Biochemist: The target is a family 16 glycosyl hydrolase from Micrococcaceae, possibly just one domain. Where is the site?

Structural biologist: Mainly along strands near its C-terminus, which pair with the binder's strands. Every structure and binding outcome here is computed, and none is measured.

Biochemist: The target sequence is: MRTSDRDPKYHPVLILWPNNNTSPNCAEIDYAEGTSDTSKIKFFLHYACSGSNFQTQRAQTIDTTQWHNYAVQWTPSGITGYIDGVPWFTDTDPAHQPTAGMHQTIQLDWFPDGTATKPSQMQVDWVRVYA

The starting 93-residue minibinder is: RRFRVYFDSPFTVRFNAEKVSDSDESVYLATVQYTYGGKTITVSRALPLPSSQVLVEFEFEVDDDGELRRYRVHIFFDARGDRLRISMYIEEI

The predicted pose of the binder on its target:
């Protein structure tokens, strides 16, 4: 994946999303998410629908305008996130693990705030999924 | 199941959201441009605020090194008062 020099209001996301669009614990694996800080990429693991302990996250400084390989391994032993083959996120807490099957999703969010938004683009070259 | 989705060109997702009406309702035009197998597909939907949801589904075939592979594309447009979301997934069928 790469982006243009994006507006901070555009958030590109690579996701493992629950099959059938439902999860009892609101499970979601955002294995690459651009936020308002365009100098960084984030990993979010969502595991609860409510409360203050509903997700864990990590941030990495990276030039998102360059092509990078974002990957995630989800196994019975836990979740590991990779950038260009280098691990940068790990969660092995059994309470945080998704309990349903998941599929890869490409997402872009726009958060309008009444100000002008710069034209922005995300690009994905390829997706590979292994079960 | 094992599946691979290969793009022979950069897969580009472009969002353009514009207010299309001076009426009492705020309406946004959301556009997804998708390129696969040298073909460009453009999907646009009008999304009224404060809430609208649209699902677009279609199928396509590609020749992957002498193998015909068939795919279903799912595009979900979700407009809520403070956020416009476009999500897309591709499954082999």
């Amino acid at each position: 994946m790469r982006t243009s020099d994006r507006d901070p209001k555009y958030h590109p996301v690579l996701i493992l999303w629950p099959n059938n669009n439902t999860s009892p614990n609101c499970a979601e694996i955002d294995y690459a998410e651009g936020t308002s800080d365009t100098s960084k990429i984030k990993f979010f693991l969502h595991y609860a629908c409510s409360g203050s302990n509903f997700q864990t996250q990590r941030a990495q400084t990276i030039d998102t305008t360059q092509w990078h390989n974002y990957a995630v391994q989800w196994t019975p032993s836990g979740i590991t996130g990779y950038i260009d083959g280098v691990p940068w996120f790990t969660d092995t807490d059994p309470a945080h693990q998704p309990t349903a099957g998941m599929h890869q999703t490409i997402q872009l969010d726009w958060f309008p705030d009444g100000t002008a938004t710069k034209p922005s683009q995300m690009q994905v070259d390829w997706v590979r999924v292994y079960a | 199941r094992r599946f691979r989705v290969y793009f022979d060109s950069p897969f580009t997702v472009r969002f353009n959201a514009e207010k299309v009406s001076d009426s009492d309702e705020s309406v946004y035009l959301a556009t997804v441009q998708y390129t696969y197998g040298g073909k460009t597909i453009t999907v646009s939907r009008a999304l009224p605020l404060p809430s609208s949801q649209v699902l677009v589904e279609f199928e396509f075939e590609v020749d992957d090194d002498g193998e015909l592979r068939r795919y279903r594309v799912h595009i979900f447009f979700d407009a809520r008062g403070d956020r416009l979301r476009i999500s897309m997934y591709i499954e082999e069928i």

Would Arg2Lys, in the binder's first strand, help or hinder its grip on the target?

Structural biologist: Neither, by prediction. Arg2 grazes target Tyr130 and Ala131, while lysine keeps the charge and rests against Tyr130. The starting design remains the baseline, our best so far.

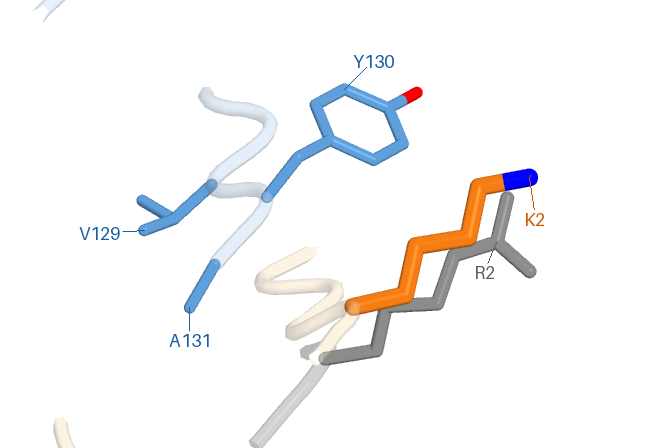
Arg2Lys near target Val129, Tyr130 and Ala131, with the old side chain gray, the new one orange and target residues blue. Here and below, any dashes link polar atoms that lie close in one sampled model; only those that persist from model to model count as bonds in the text.

Biochemist: Would Arg1Asp give a stronger or weaker binder?

Structural biologist: Predicted binding is comparable, so the baseline stays. Arg1 only brushes target Ala131, and aspartate makes no lasting contact, suggesting this terminal charge matters little.

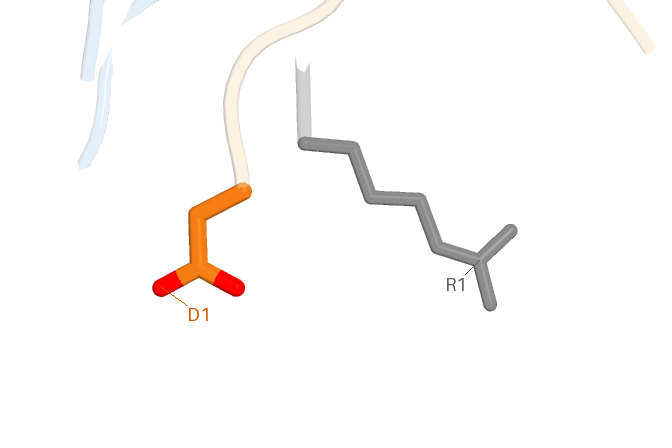
Arg1Asp, with the old binder overlaid on the new pose and no target residue close enough to draw.

Biochemist: Would Ile86Tyr, in strand seven, compromise the hold?

Structural biologist: The modelled hold stays about the same, and we keep isoleucine. Both residues hydrogen-bond to target Leu108, backbone to backbone. Binder Arg85 and Met88 gain contacts, while Phe3 loses one.

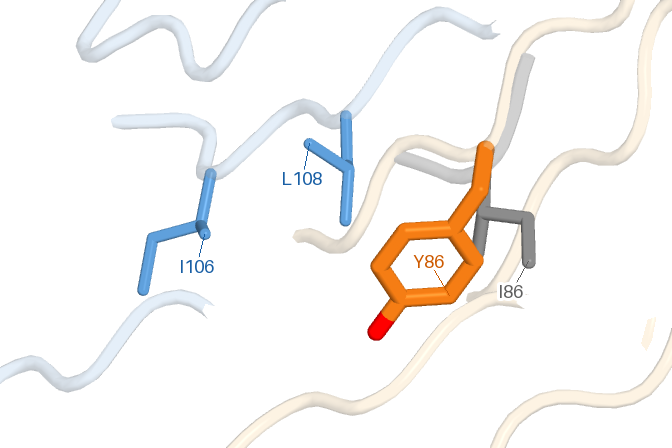
Ile86Tyr beside target Ile106 and Leu108.

Biochemist: I only want edits that improve binding. Does Tyr89Asn qualify?

Structural biologist: It doesn't; predicted binding drops sharply. Tyr89, in strand seven, lies against target His103. With asparagine the binder has no reliable placement, so the aromatic ring may help anchor it.

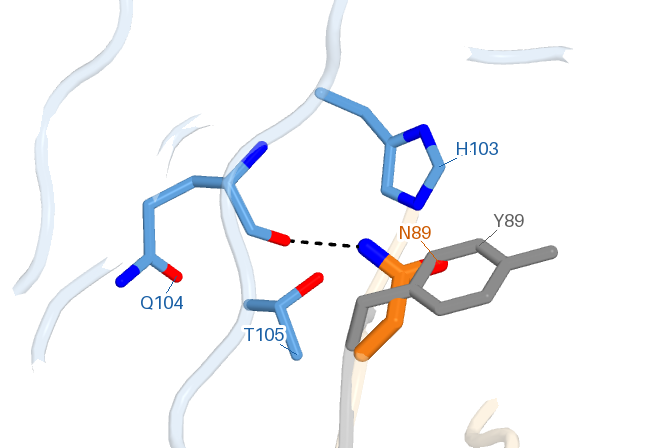
Tyr89Asn with target His103, Gln104 and Thr105.

Biochemist: What does Tyr89Asp do to binding strength?

Structural biologist: It falls steeply in the model. Aspartate hydrogen-bonds to target Thr105, but the binder shifts and its Phe11 loses backbone pairing with target Val124. A small polar group seems a poor substitute for the ring.

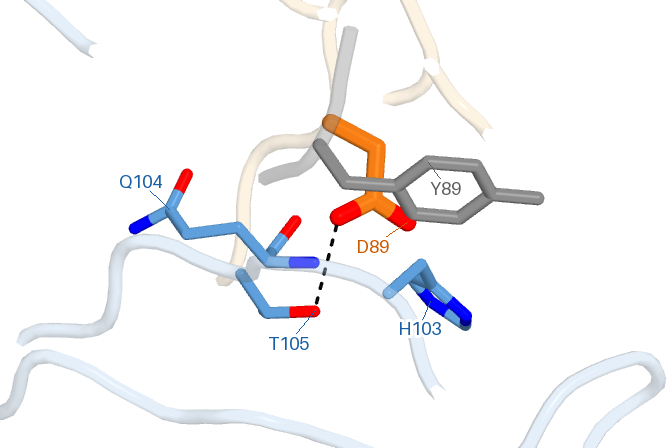
Tyr89Asp with target His103, Gln104 and Thr105.

Biochemist: How would you describe the impact of Tyr6Asp?

Structural biologist: Positive, by prediction. In strand one, Tyr6 leans on target Arg128, whereas aspartate forms a salt bridge with it. That opposite charge probably helps, especially with the binder's positive Arg4 nearby. Binder Phe3 also gains packing on target Val127, and Arg85 a hydrogen bond to target Gln107. This variant becomes the baseline.

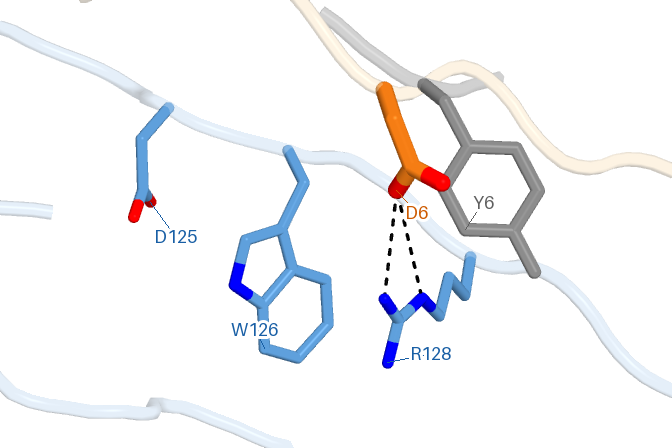
Tyr6Asp with target Asp125, Trp126 and Arg128.

Biochemist: Would that baseline fare better or worse with Tyr28Trp?

Structural biologist: Much worse, as computed. Tyr28, in strand three, packs against target Trp110. Tryptophan does too and also reaches Pro112, but the newly gained Phe3 and Arg85 contacts disappear. Perhaps the larger ring disturbs the overall fit.

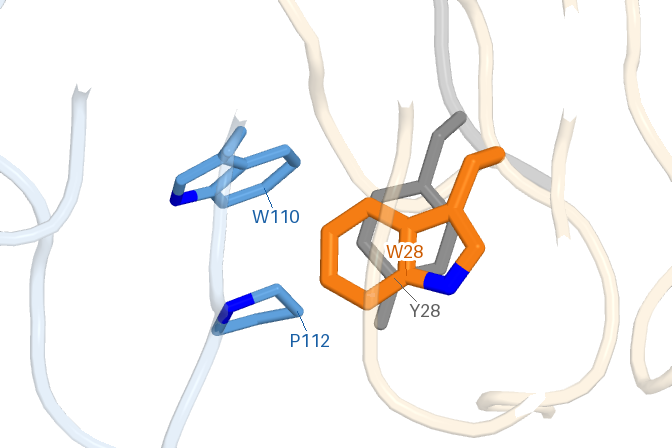
Tyr28Trp beside target Trp110 and Pro112.

Biochemist: With Asp6 in place, would Tyr89Asp give a stronger or weaker binder?

Structural biologist: A far weaker one is predicted. Without tyrosine against target His103, no dependable binding arrangement emerges, so the salt bridge apparently cannot compensate.

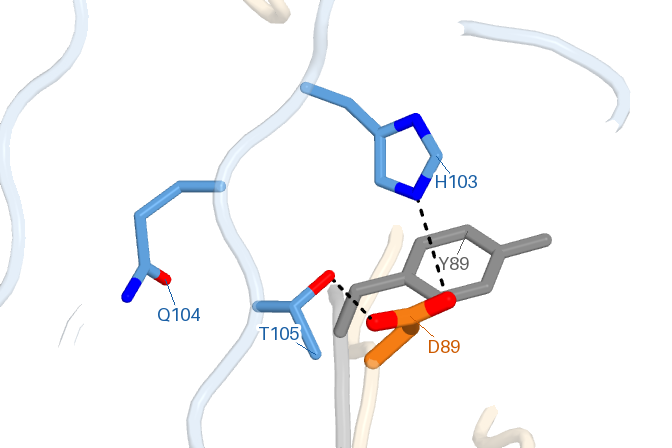
Tyr89Asp on the Asp6 baseline, with target His103, Gln104 and Thr105.

Biochemist: Would Leu84Gln loosen the hold?

Structural biologist: Yes, in the model. Glutamine keeps this strand-seven position's backbone bond and packing with target Trp110, but the binder shifts, and its first strand loses backbone bonds to target Val127 and Val129. Nonpolar leucine probably suits the indole ring better.

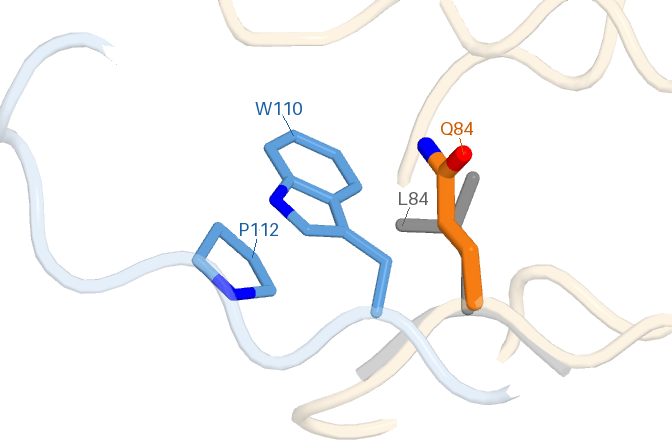
Leu84Gln beside target Trp110 and Pro112.

Biochemist: Does Phe11Tyr qualify as an improvement?

Structural biologist: No, predicted binding goes down. Phe11, in strand two, packs on target Ile106 and Val124 and pairs with Val124's backbone. Tyrosine pairs with Asp125 instead and lies against Trp126 and Val127, while binder Val5 switches from target Val127 to Val129. The added hydroxyl seems to push the strands out of register.

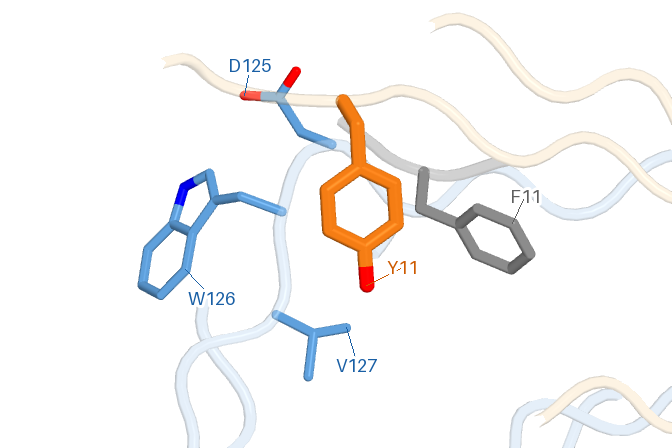
Tyr11 from Phe11Tyr near target Asp125, Trp126 and Val127, with the old binder overlaid on the new pose.

Biochemist: And the impact of Phe11Trp?

Structural biologist: Computed binding strength decreases greatly. Tryptophan also trades target Val124 for Asp125 as its backbone partner, and phenylalanine's packing is lost. Space here looks limited.

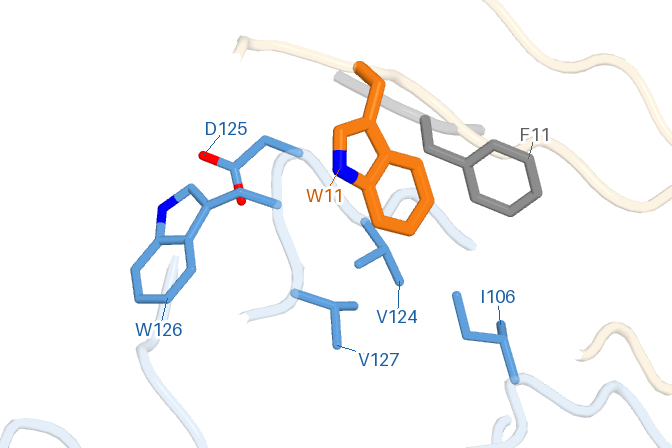
Phe11Trp near target Ile106, Val124 and Asp125, with the old binder overlaid on the new pose.

Biochemist: How would you describe the effect of Phe15Tyr?

Structural biologist: Negative, the prediction says. Phe15, in strand two, packs against target Tyr10 and Leu108, and its backbone hydrogen-bonds to Tyr10. Tyrosine keeps Leu108 and reaches Met122 but loses Tyr10. A hydroxyl may be unwelcome in this nonpolar patch.

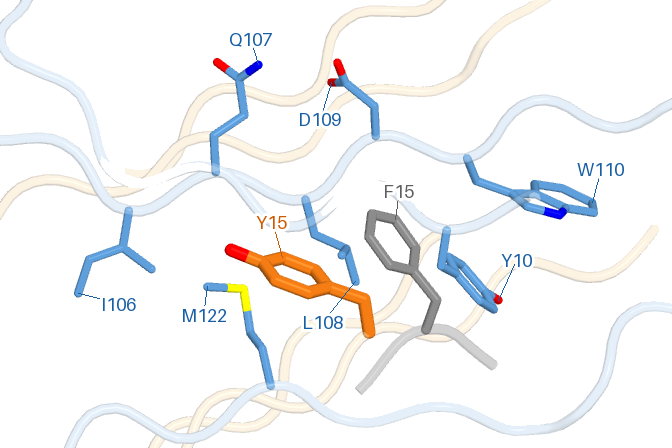
Phe15Tyr among target Tyr10, Leu108, Trp110 and Met122.

Biochemist: Suppose we take Phe11Val. Does the binder hold the target more tightly or less?

Structural biologist: More tightly, as modelled. Valine gives up the ring's packing on target Ile106 and Val124 but preserves the backbone bond to Val124, and binder Pro10 now rests on target Asp125. A compact side chain that favors strands may let the backbones settle together. The baseline is now Tyr6Asp/Phe11Val.

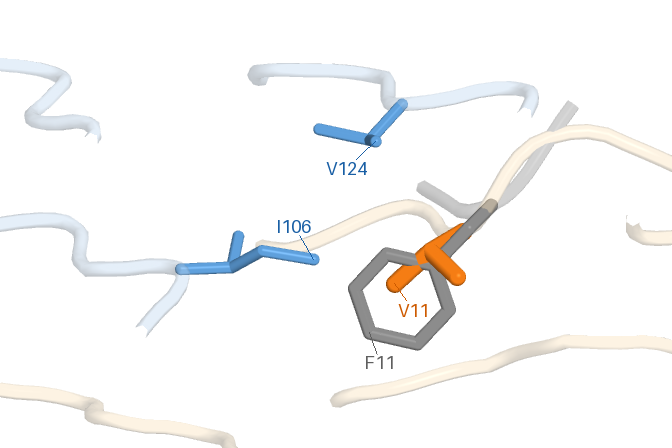
Phe11Val beside target Ile106 and Val124.

Biochemist: Would Asp8Asn leave it stronger or weaker?

Structural biologist: Weaker, by prediction. Neither residue at this loop position touches the target consistently, so the contacts don't explain it.

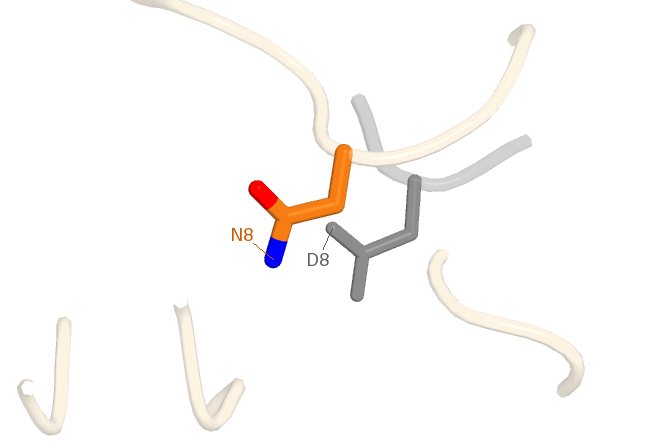
Asp8Asn, with no target residue close enough to draw.

Biochemist: Would Phe7Ile, in the same loop, compromise the hold?

Structural biologist: Yes, severely in the model. Phe7 packs on target Asp125 and Trp126 and pairs with Asp125's backbone. Isoleucine keeps none of this, and the first strand loses backbone bonds to target Val129 and Ala131. The flat ring may brace that whole stretch.

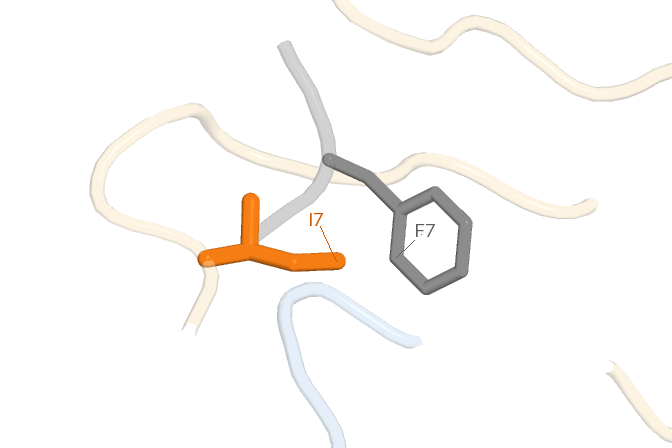
Phe7Ile, with the old binder overlaid on the new pose and no target residue close enough to draw.

Biochemist: Does Pro10Arg earn a place?

Structural biologist: It doesn't; predicted binding declines. Pro10, also in that loop, nestles against target Trp67, Gln123 and Asp125. Arginine loses that packing and approaches the target's Arg2, and binder Phe7 loses its backbone bond. Charge repulsion and a looser loop could both contribute.

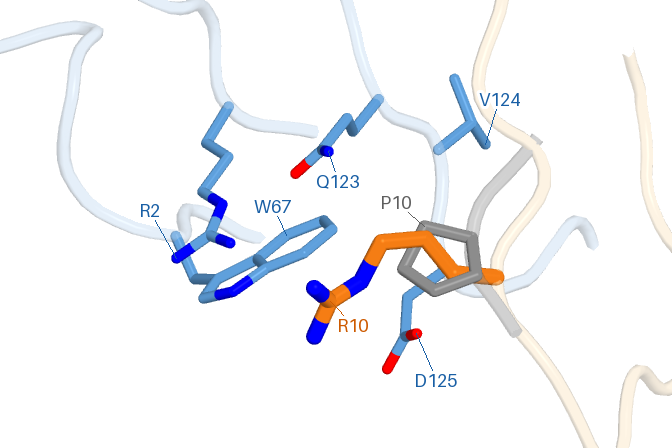
Pro10Arg near target Arg2, Trp67, Gln123 and Asp125.

Biochemist: What does Ser87Ile do to binding strength?

Structural biologist: The model shows a large decrease. Ser87, in strand seven, hydrogen-bonds to target Gln107. Isoleucine replaces that bond with packing on Thr105 and Gln107. These polar neighbors seem to prefer a small hydrogen-bonding partner.

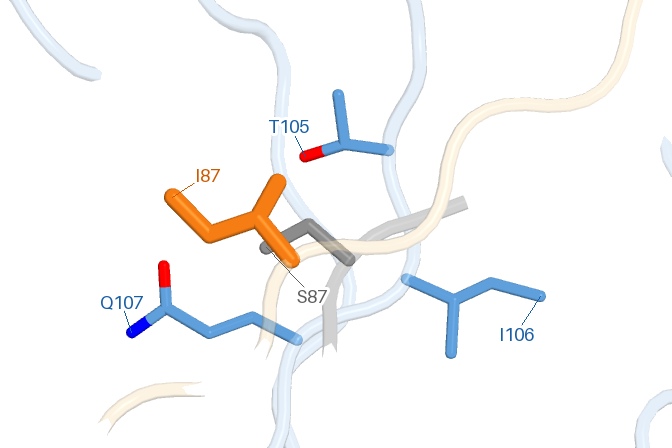
Ser87Ile beside target Thr105, Ile106 and Gln107.

Biochemist: How would you describe the impact of Val11Ile?

Structural biologist: It is predicted to be negative. The backbone bond to target Val124 survives, but binder Asp6 loses its packing on target Trp126. The contacts explain little, though the extra carbon may crowd a tight position.

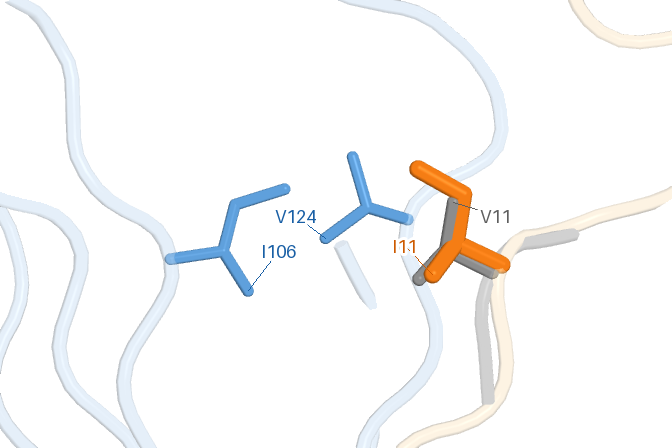
Val11Ile beside target Ile106 and Val124.

Biochemist: Would the current baseline do better or worse with Ile86Tyr?

Structural biologist: Far worse in the prediction, although the edit is neutral in the starting design. Backbone pairing with target Leu108 persists, but binder Arg1, Arg4 and Asp6 lose contacts with target Ala131, Arg128 and Trp126, respectively. Tolerance for the ring apparently depends on the rest of the interface.

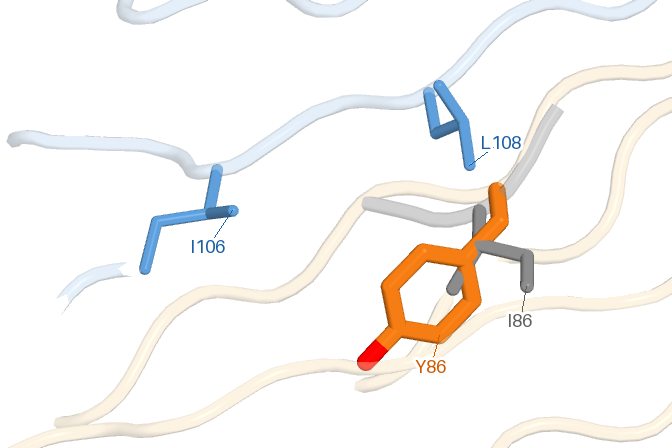
Ile86Tyr on the Tyr6Asp/Phe11Val baseline, beside target Ile106 and Leu108.

Biochemist: Which design is best overall?

Structural biologist: Tyr6Asp/Phe11Val, which has a confidently modelled interface and far better predicted binding than the start.

Its sequence is: RRFRVDFDSPVTVRFNAEKVSDSDESVYLATVQYTYGGKTITVSRALPLPSSQVLVEFEFEVDDDGELRRYRVHIFFDARGDRLRISMYIEEI

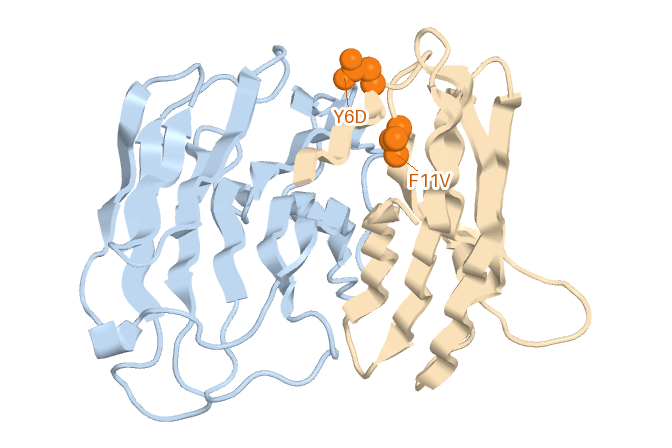
The final complex, with the target pale blue, the binder pale orange and the side chains that differ from the start as orange spheres.

Biochemist: So what does this target want from a binder?

Structural biologist: The predictions favor backbone pairing held in register. Binder strands one and two and their connecting loop follow target Met122 through Ala131, while strand seven pairs with target Ile106, Leu108 and Trp110.

On that framework, they favor aspartate at binder position 6 facing target Arg128, compact valine at 11, and serine at 87 for target Gln107. The modelled packing depends on binder Phe7 against target Trp126, Pro10 against Trp67, Phe15 against Tyr10 and Leu108, Tyr28 and Leu84 against Trp110, and Tyr89 against His103. Binder Asp8 is worth keeping for unclear reasons, while positions 1 and 2 look more forgiving.

The predictions argue against added bulk at binder positions 11, 28, 87 and, in the final design, 86. They also disfavor losing the rings at 7 or 89, adding polarity at 15 or 84, and placing a positive charge at 10.